Designing a nanobody against a Cytophagales RES domain-containing protein

Target, a RES domain-containing protein from Cytophagales: MPEGKESKLSAPENNHPVLAYRLVKERFIDAPLSTEGARRYGGRWNPPGVGILYTSASPELALLEQLVHLPALPFEDLPQLFLITLSLPDLPKPLPELPPQWREYANYEANHQLLAGWLEKPDVLALQVPSAVLTESYNYLLHPEHPTYTQIKVVKIAAFNIDPRLWRGKTSNI

Starting nanobody (VHH): QVQLVETGGGLVQPGGSLRLSCTASGFTVRKNVMTWYRQAPGKQRELVAVIIRGTDKTNYTDSVRGRFTISRDNTKNMVYLQMNSLKPEDTAVYYCNVPRINSWGQGTQVTVSS

Folding the sequences together gives this model.
């Protein structure tokens, strides 16, 4: 995804910053840039042992990503969530191609192999990947070993309340 | 009504120290995560420090770790930011914030210059 000019040369103070979002439980807001969960358990785009930060390009997508992962509890028992807004120093780089069936859990290894070079030695801070929840929307994968990771700023952490209509009618399965 | 009032800012030379205070009303500091942010002119606001409710576990952005200390006084319902070894890049308006309520103070100016 090349631009006509080097994005690294622009004055970020004068441009609209790239924002990234995470919706997390309270216990995670003291270390909002920690990749420990992804390192320990792996995910769609990283094997266990390699930590990256999963974020969403919009707050509404961050909500959708959480809704598919929240435990099947009554609404009143859901944990308090917090929306973390991050400012990125670099534009996310889109992936040019995806493995077939990249959404399927059984095929995560192909995703990991596609990204193996970046996971080992990141040449960019952030990759733009489609969301399995809503494929027209994007998540951003942020690599903690890239030099500009330390320039990510936490712009805001705020309580987020799920509208009860989003949970109405749900059973113990979701 | 929820209010946060920051005080203690001012002009200080490089290497100096300041203690910022945040007086809270309308809620209990003890029962909430409390944070400090800063915003320099023309720059994005950034998280500086956080103190977790209950255990008083703290964390800091890397640029201030070892120099700044967040603390609270639950009896006075106040939060503090002790800033030592100040550098010109610490110049900013500093804000106290309560993430649970999404409430902010008006800020206090810190200027570090010769």
């Amino acid at each position: 995804m090349p631009e006509g000019k080097e994005s690294k040369l622009s004055a970020p103070e004068n441009n609209h910053p790239v924002l990234a979002y995470r919706l997390v439980k309270e216990r995670f807001i003291d270390a909002p840039l920690s990749t420990e969960g992804a390192r320990r358990y792996g995910g769609r785009w990283n094997p266990p042992g390699v930590g990256i930060l999963y974020t969403s390009a919009s707050p509404e997508l961050a909500l959708l990503e959480q809704l598919v992962h929240l435990p099947a509890l009554p609404f009143e028992d859901l944990p308090q969530l917090f929306l973390i807004t991050l400012s990125l120093p670099d534009l996310p780089k889109p992936l040019p191609e995806l493995p077939p069936q990249w959404r399927e859990y059984a095929n995560y290894e192909a995703n990991h192999q596609l990204l193996a070079g970046w996971l080992e030695k990141p040449d960019v801070l952030a990759l733009q990947v489609p969301s399995a929840v809503l494929t027209e929307s994007y998540n951003y994968l942020l690599h903690p070993e890239h030099p500009t990771y330390t320039q990510i700023k936490v712009v805001k952490i705020a309580a987020f309340n799920i509208d009860p209509r989003l949970w109405r009618g749900k059973t113990s399965n979701i | 009504q929820v209010q946060l009032v920051e005080t203690g800012g001012g002009l200080v030379q490089p290497g100096g120290s300041l203690r910022l205070s945040c007086t809270a009303s309308g809620f209990t500091v003890r029962k909430n995560v409390m944070t400090w942010y800063r915003q320099a002119p023309g720059k994005q606001r950034e998280l500086v420090a956080v103190i977790i409710r209950g255990t008083d576990k703290t964390n800091y952005t890397d640029s201030v770790r070892g120099r700044f200390t967040i603390s609270r006084d639950n009896t006075k319902n106040m939060v503090y930011l002790q800033m030592n070894s100040l550098k010109p890049e610490d110049t900013a308006v500093y804000y106290c914030n309560v993430p649970r309520i999404n409430s902010w103070g008006q800020g206090t100016q810190v200027t570090v210059s010769s």

Every structure and outcome here is a computer prediction, and none was measured in an experiment. Residues are numbered sequentially along each chain, not by an antibody scheme.

One side of the site is a target strand. The binder's framework lies along it, with L47 and Y37 hydrogen-bonding to the backbone of target V154 and I157, respectively. In CDR3, binder P99 rests against target F82 and I157 and forms a backbone hydrogen bond with target A159. On the other side, CDR1 and CDR2 meet a largely acidic patch made of target E26, I29 and D30.

All substitutions are in the binder. Each candidate is built on and compared with the working design, the best so far, which at first is the starting nanobody.

What happens when R53K and N97D are made together?

Result: The pair is expected to hurt badly. Binder R53 in CDR2 forms a salt bridge with target E26, and binder N97 in CDR3 grazes target I157. Lysine keeps the positive charge and aspartate adds a negative one, but the candidate cannot be placed reliably, so neither can be singled out.

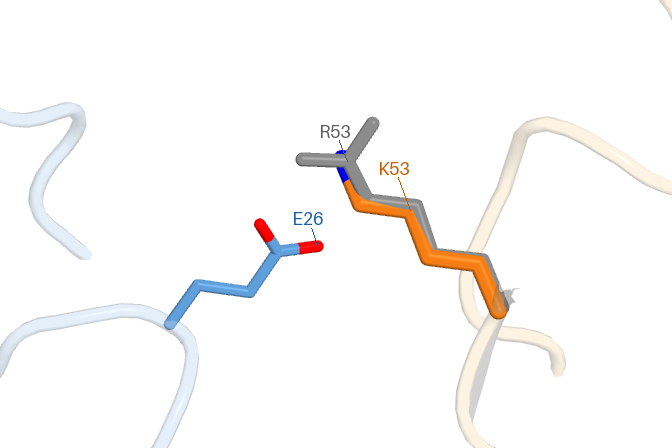
R53K overlaid near target E26, with the old side chain gray, the new one orange and the target's residues blue. Throughout, dashed lines are the polar contacts of just the one model drawn; a bond that most other predictions lack is treated as absent in the text.

How does R53M fare?

Result: It comes out far behind in the prediction. Methionine makes no lasting contact with the target, and the binder shifts. It is long but uncharged, so losing the salt bridge to target E26 is a likely cause.

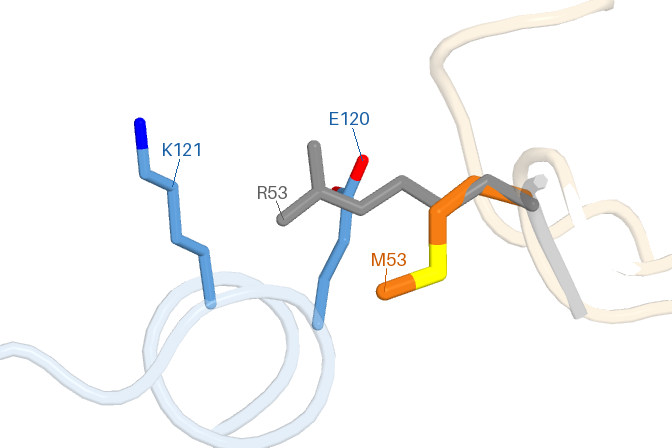
R53M in an overlay, with target E120 and K121.

What follows from combining I52D with P99Y?

Result: Predicted binding suffers greatly, and no dependable arrangement emerges. Binder I52 in CDR2 lies against target D30, which could repel an aspartate. Tyrosine could also crowd the place where binder P99 meets target F82 and I157. Either or both may be responsible.

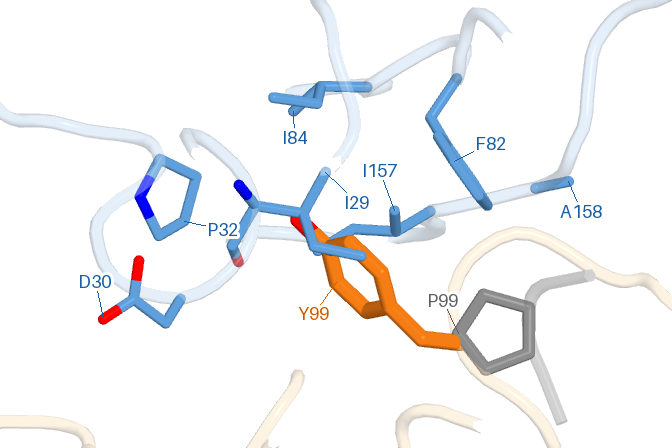
P99Y overlaid among target I29, D30, P32, F82, I84, I157 and A158.

What do V33S and R100K do together?

Result: This candidate falls far behind in the prediction. Binder V33 in CDR1 sits against target E26 and I29, while binder R100 in CDR3 brushes target F82 and A159. Serine offers less nonpolar surface and lysine fewer hydrogen-bonding options, but the new complex is too uncertain to show which matters.

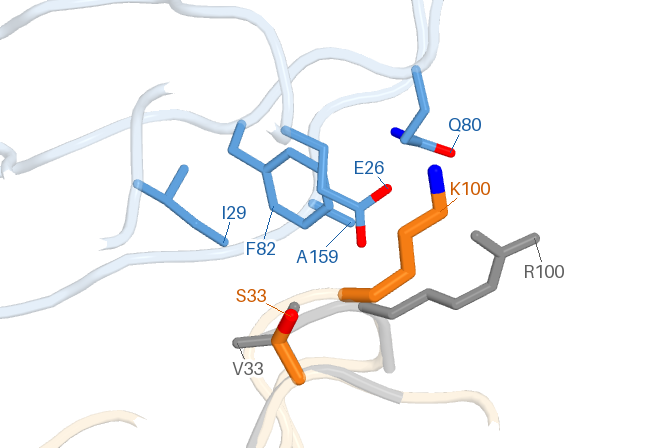
R100K and V33S overlaid beside target E26, I29, Q80, F82 and A159.

How does V50N paired with R53K compare?

Result: These substitutions are expected to hurt severely, and the binder finds no convincing position. Binder V50 in CDR2, which touches target D30, turns polar, and the side chain facing target E26 gets shorter. R53K has now appeared twice, each time with a partner, so its own effect is unknown.

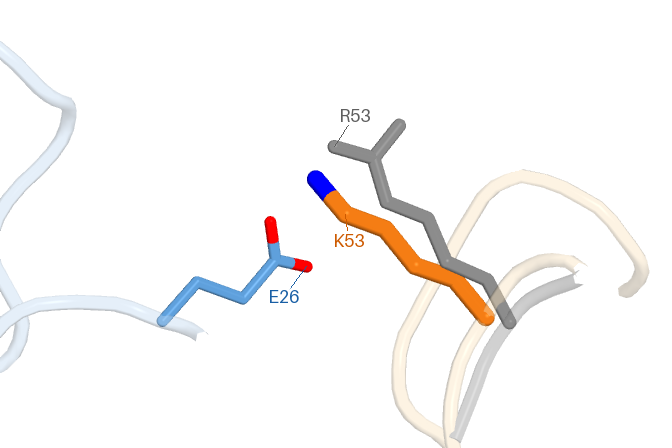
An overlay of R53K next to target E26.

What is the effect of I52S?

Result: It is expected to help, and this candidate becomes the working design. Isoleucine presses against target D30, whereas serine only skims it. A small polar group may suit the surroundings of that carboxylate better than a branched hydrocarbon does. The salt bridge from binder K57 to target D30 disappears, so a design can improve in the prediction while giving up an attractive-looking contact.

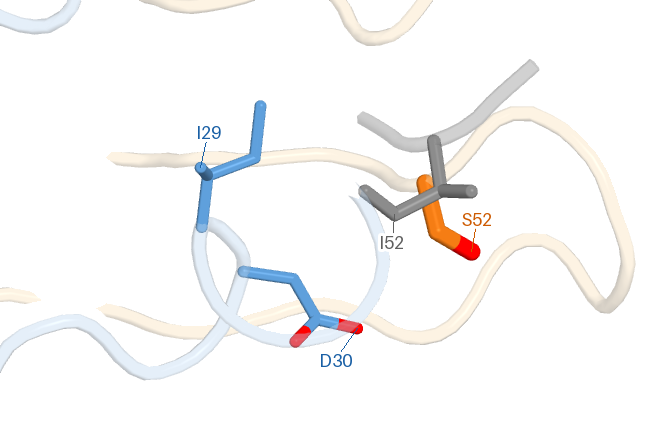
I52S beside target I29 and D30.

What comes of N97H with N102E?

Result: The prediction puts the pair far behind. In CDR3, binder N97 lightly touches target I157 and binder N102 rests on target A158, but neither replacement holds a contact. Binder Q44 also parts from target P17. A charged glutamate may be a poor neighbour for alanine, though the bulkier histidine could matter too.

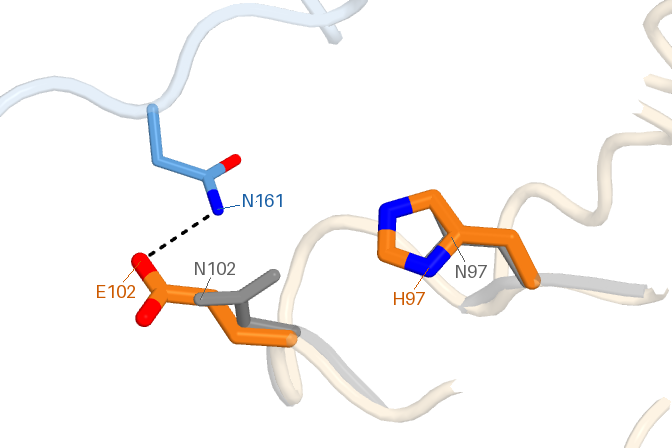
N102E and N97H in an overlay, with target N161.

How do S52N and P99I fare together?

Result: They are expected to hurt a great deal. Binder N52 gains a hydrogen bond to target D30. Binder I99 still meets target F82 and I157 and reaches A158, but lacks the backbone hydrogen bond to target A159. Binder R53, R100 and N102 also lose their packing against target E26, F82 and A158, respectively. Proline's rigid ring may hold CDR3 in shape, although this pair does not isolate that effect.

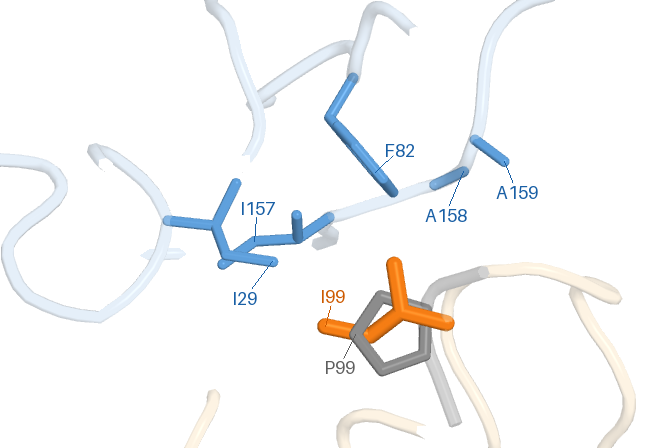
P99I among target I29, F82, I157, A158 and A159.

What happens when R53K is joined by I101K?

Result: The candidate comes out ahead in the prediction, and both substitutions join I52S in the working design. Binder K53 keeps the packing and salt bridge that arginine makes with target E26. Binder position 101, in CDR3, has no stable target contact before or after, but its neighbour R100 gains a salt bridge to target E26 and a contact with target Q80. The new lysine at 101 may influence how the loop sits, yet the credit belongs to the pair. The earlier losses with R53K may reflect its partners, or the isoleucine then at 52.

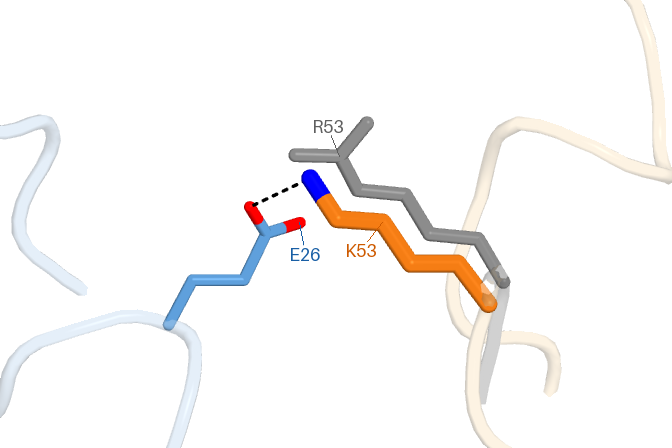
R53K next to target E26.

What does N102M do?

Result: It is expected to hurt heavily. Where asparagine lies against target A158, methionine only grazes target N161, and the binder sits differently. The longer, nonpolar side chain may not fit beside the target strand.

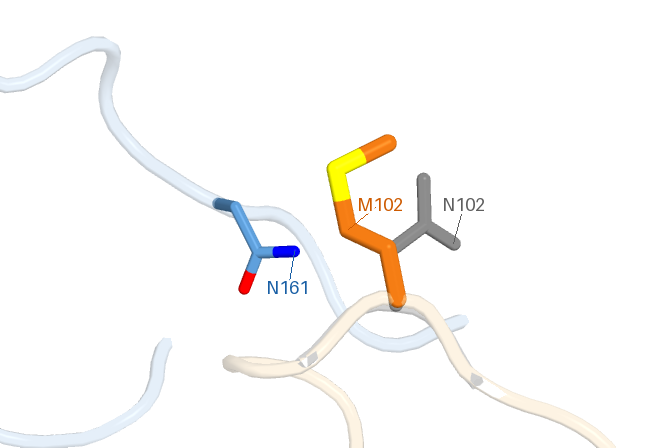
N102M in an overlay, with target N161.

How does the combination of N59Y and R100F compare?

Result: It lands far behind in the prediction. Binder N59 in CDR2 hydrogen-bonds to the backbone of target D30, and binder R100 pairs with target E26 while resting on Q80 and F82. With aromatic rings in their place, the binder docks differently. Its Y59 meets target E36, R39 and R40, hydrogen-bonding to R39, and its F100 settles among target residues including P47, H112 and L119. These new contacts apparently do not make up for the polar anchors lost.

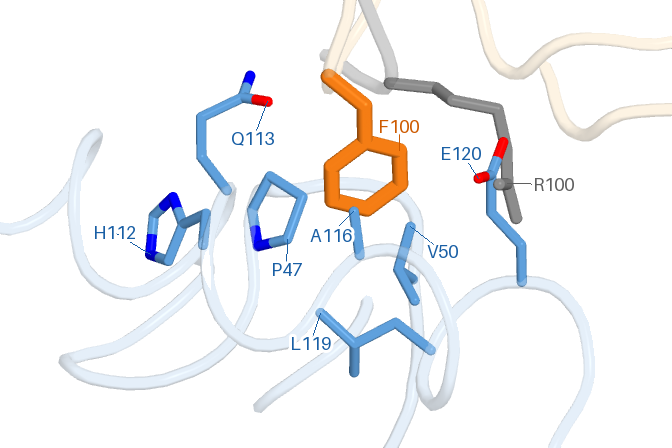
R100F in an overlay, with target P47, V50, H112, Q113, A116, L119 and E120.

What follows from N97E together with P99E?

Result: Predicted binding is much poorer, and the binder adopts another orientation. Binder position 97 trades its light touch on target I157 for a salt bridge with target R27. Binder position 99 leaves target I29, F82 and I157 for K25 and P79, giving up the backbone bond to A159. A carboxylate probably suits proline's nonpolar niche poorly, though either substitution could drive the move.

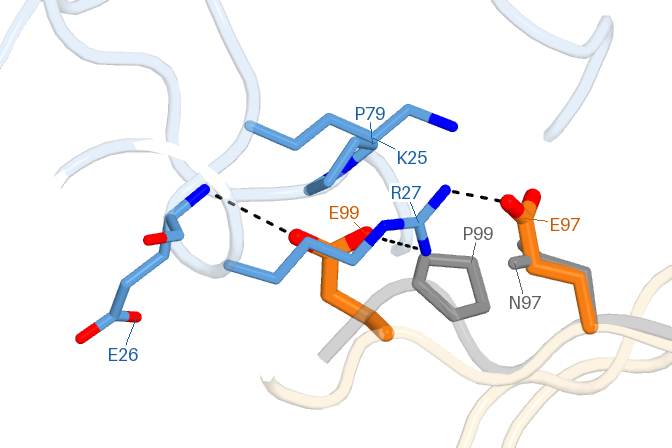
P99E and N97E in an overlay, with target K25, E26, R27 and P79.

What do N59H and N102W do together?

Result: They come out far behind in the prediction. Binder H59 touches target P32 but lacks asparagine's hydrogen bond to the target D30 backbone. Binder W102 extends the contact with target A158 to K156 and I157, while binder Y37 loses touch with target V155. The lost hydrogen bond, the added bulk or both may outweigh the wider coverage.

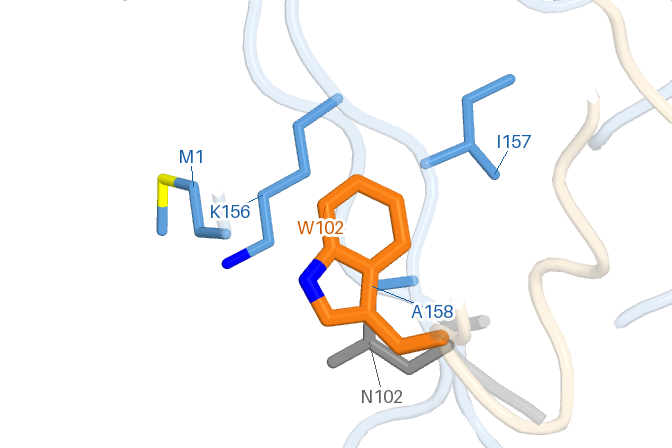
N102W with target M1, K156, I157 and A158.

What is the effect of S52Y?

Result: It is expected to hurt sharply. In the current working design, binder S52 sits against target D30, and with tyrosine there is no trustworthy placement. The ring is probably too large for this spot, which agrees with the predicted gain from shrinking isoleucine to serine.

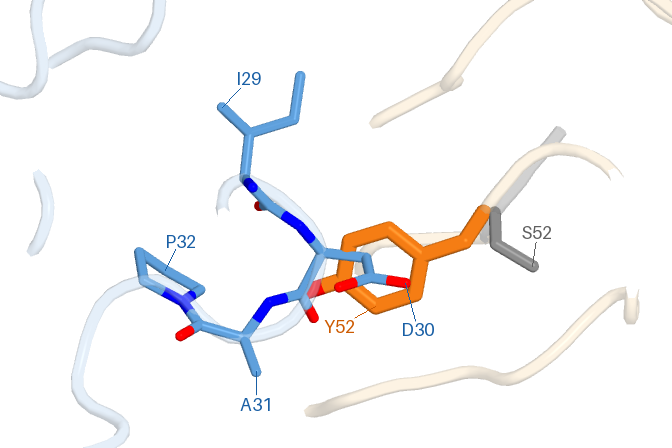
S52Y overlaid near target I29, D30, A31 and P32.

How does R100L fare?

Result: The prediction leaves it far behind, with no reliable bound arrangement. Binder R100 forms a salt bridge with target E26 and lies across target Q80 and F82. Leucine has neither the charge nor the reach of arginine, which plausibly explains the loss.

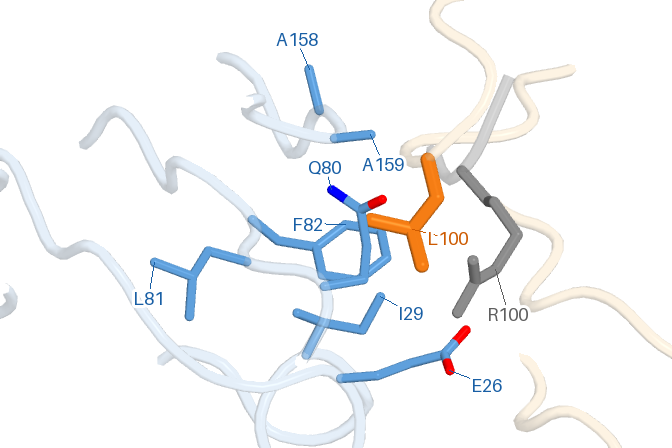
R100L overlaid among target E26, I29, Q80, L81, F82, A158 and A159.

The best design overall carries I52S, R53K and I101K. It comes out far ahead of the starting nanobody in the prediction, and its interface is modelled with confidence.

Final nanobody: QVQLVETGGGLVQPGGSLRLSCTASGFTVRKNVMTWYRQAPGKQRELVAVISKGTDKTNYTDSVRGRFTISRDNTKNMVYLQMNSLKPEDTAVYYCNVPRKNSWGQGTQVTVSS

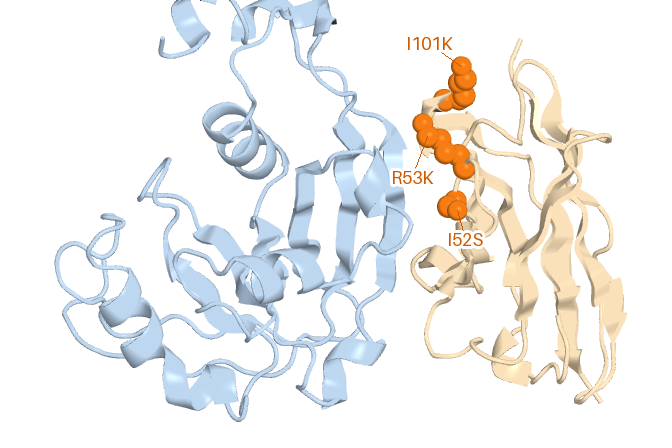
The whole final complex, with the target pale blue, the binder pale orange and the side chains changed by I52S, R53K and I101K as orange spheres.

At the target's acidic patch, the predictions favor positive charge facing E26, supplied by binder K53 and R100. Beside target D30 they favor a small serine at binder position 52 and a hydrogen-bonding asparagine at 59, with binder V33 and V50 resting on target I29 and D30. Lysine at binder position 101 is favored as part of a pair, without a steady contact of its own.

Along the target strand, the predictions favor keeping binder P99 against target I29, F82 and I157, with its backbone bond to A159, and a compact asparagine at binder position 102 beside target A158. The framework also carries the interface, though it is never varied here: binder Y37, Q44 and L47 hydrogen-bond to target I157, S87 and V154, and binder E46 forms a salt bridge with target K153.

The clearest things to avoid, each predicted from a single substitution, are an uncharged, nonpolar side chain at binder position 53 or 100, a bulky one at 52, and methionine at 102. Changes at binder positions 33, 50, 59, 97 and 99 also look unfavorable, but that evidence comes only from pairs.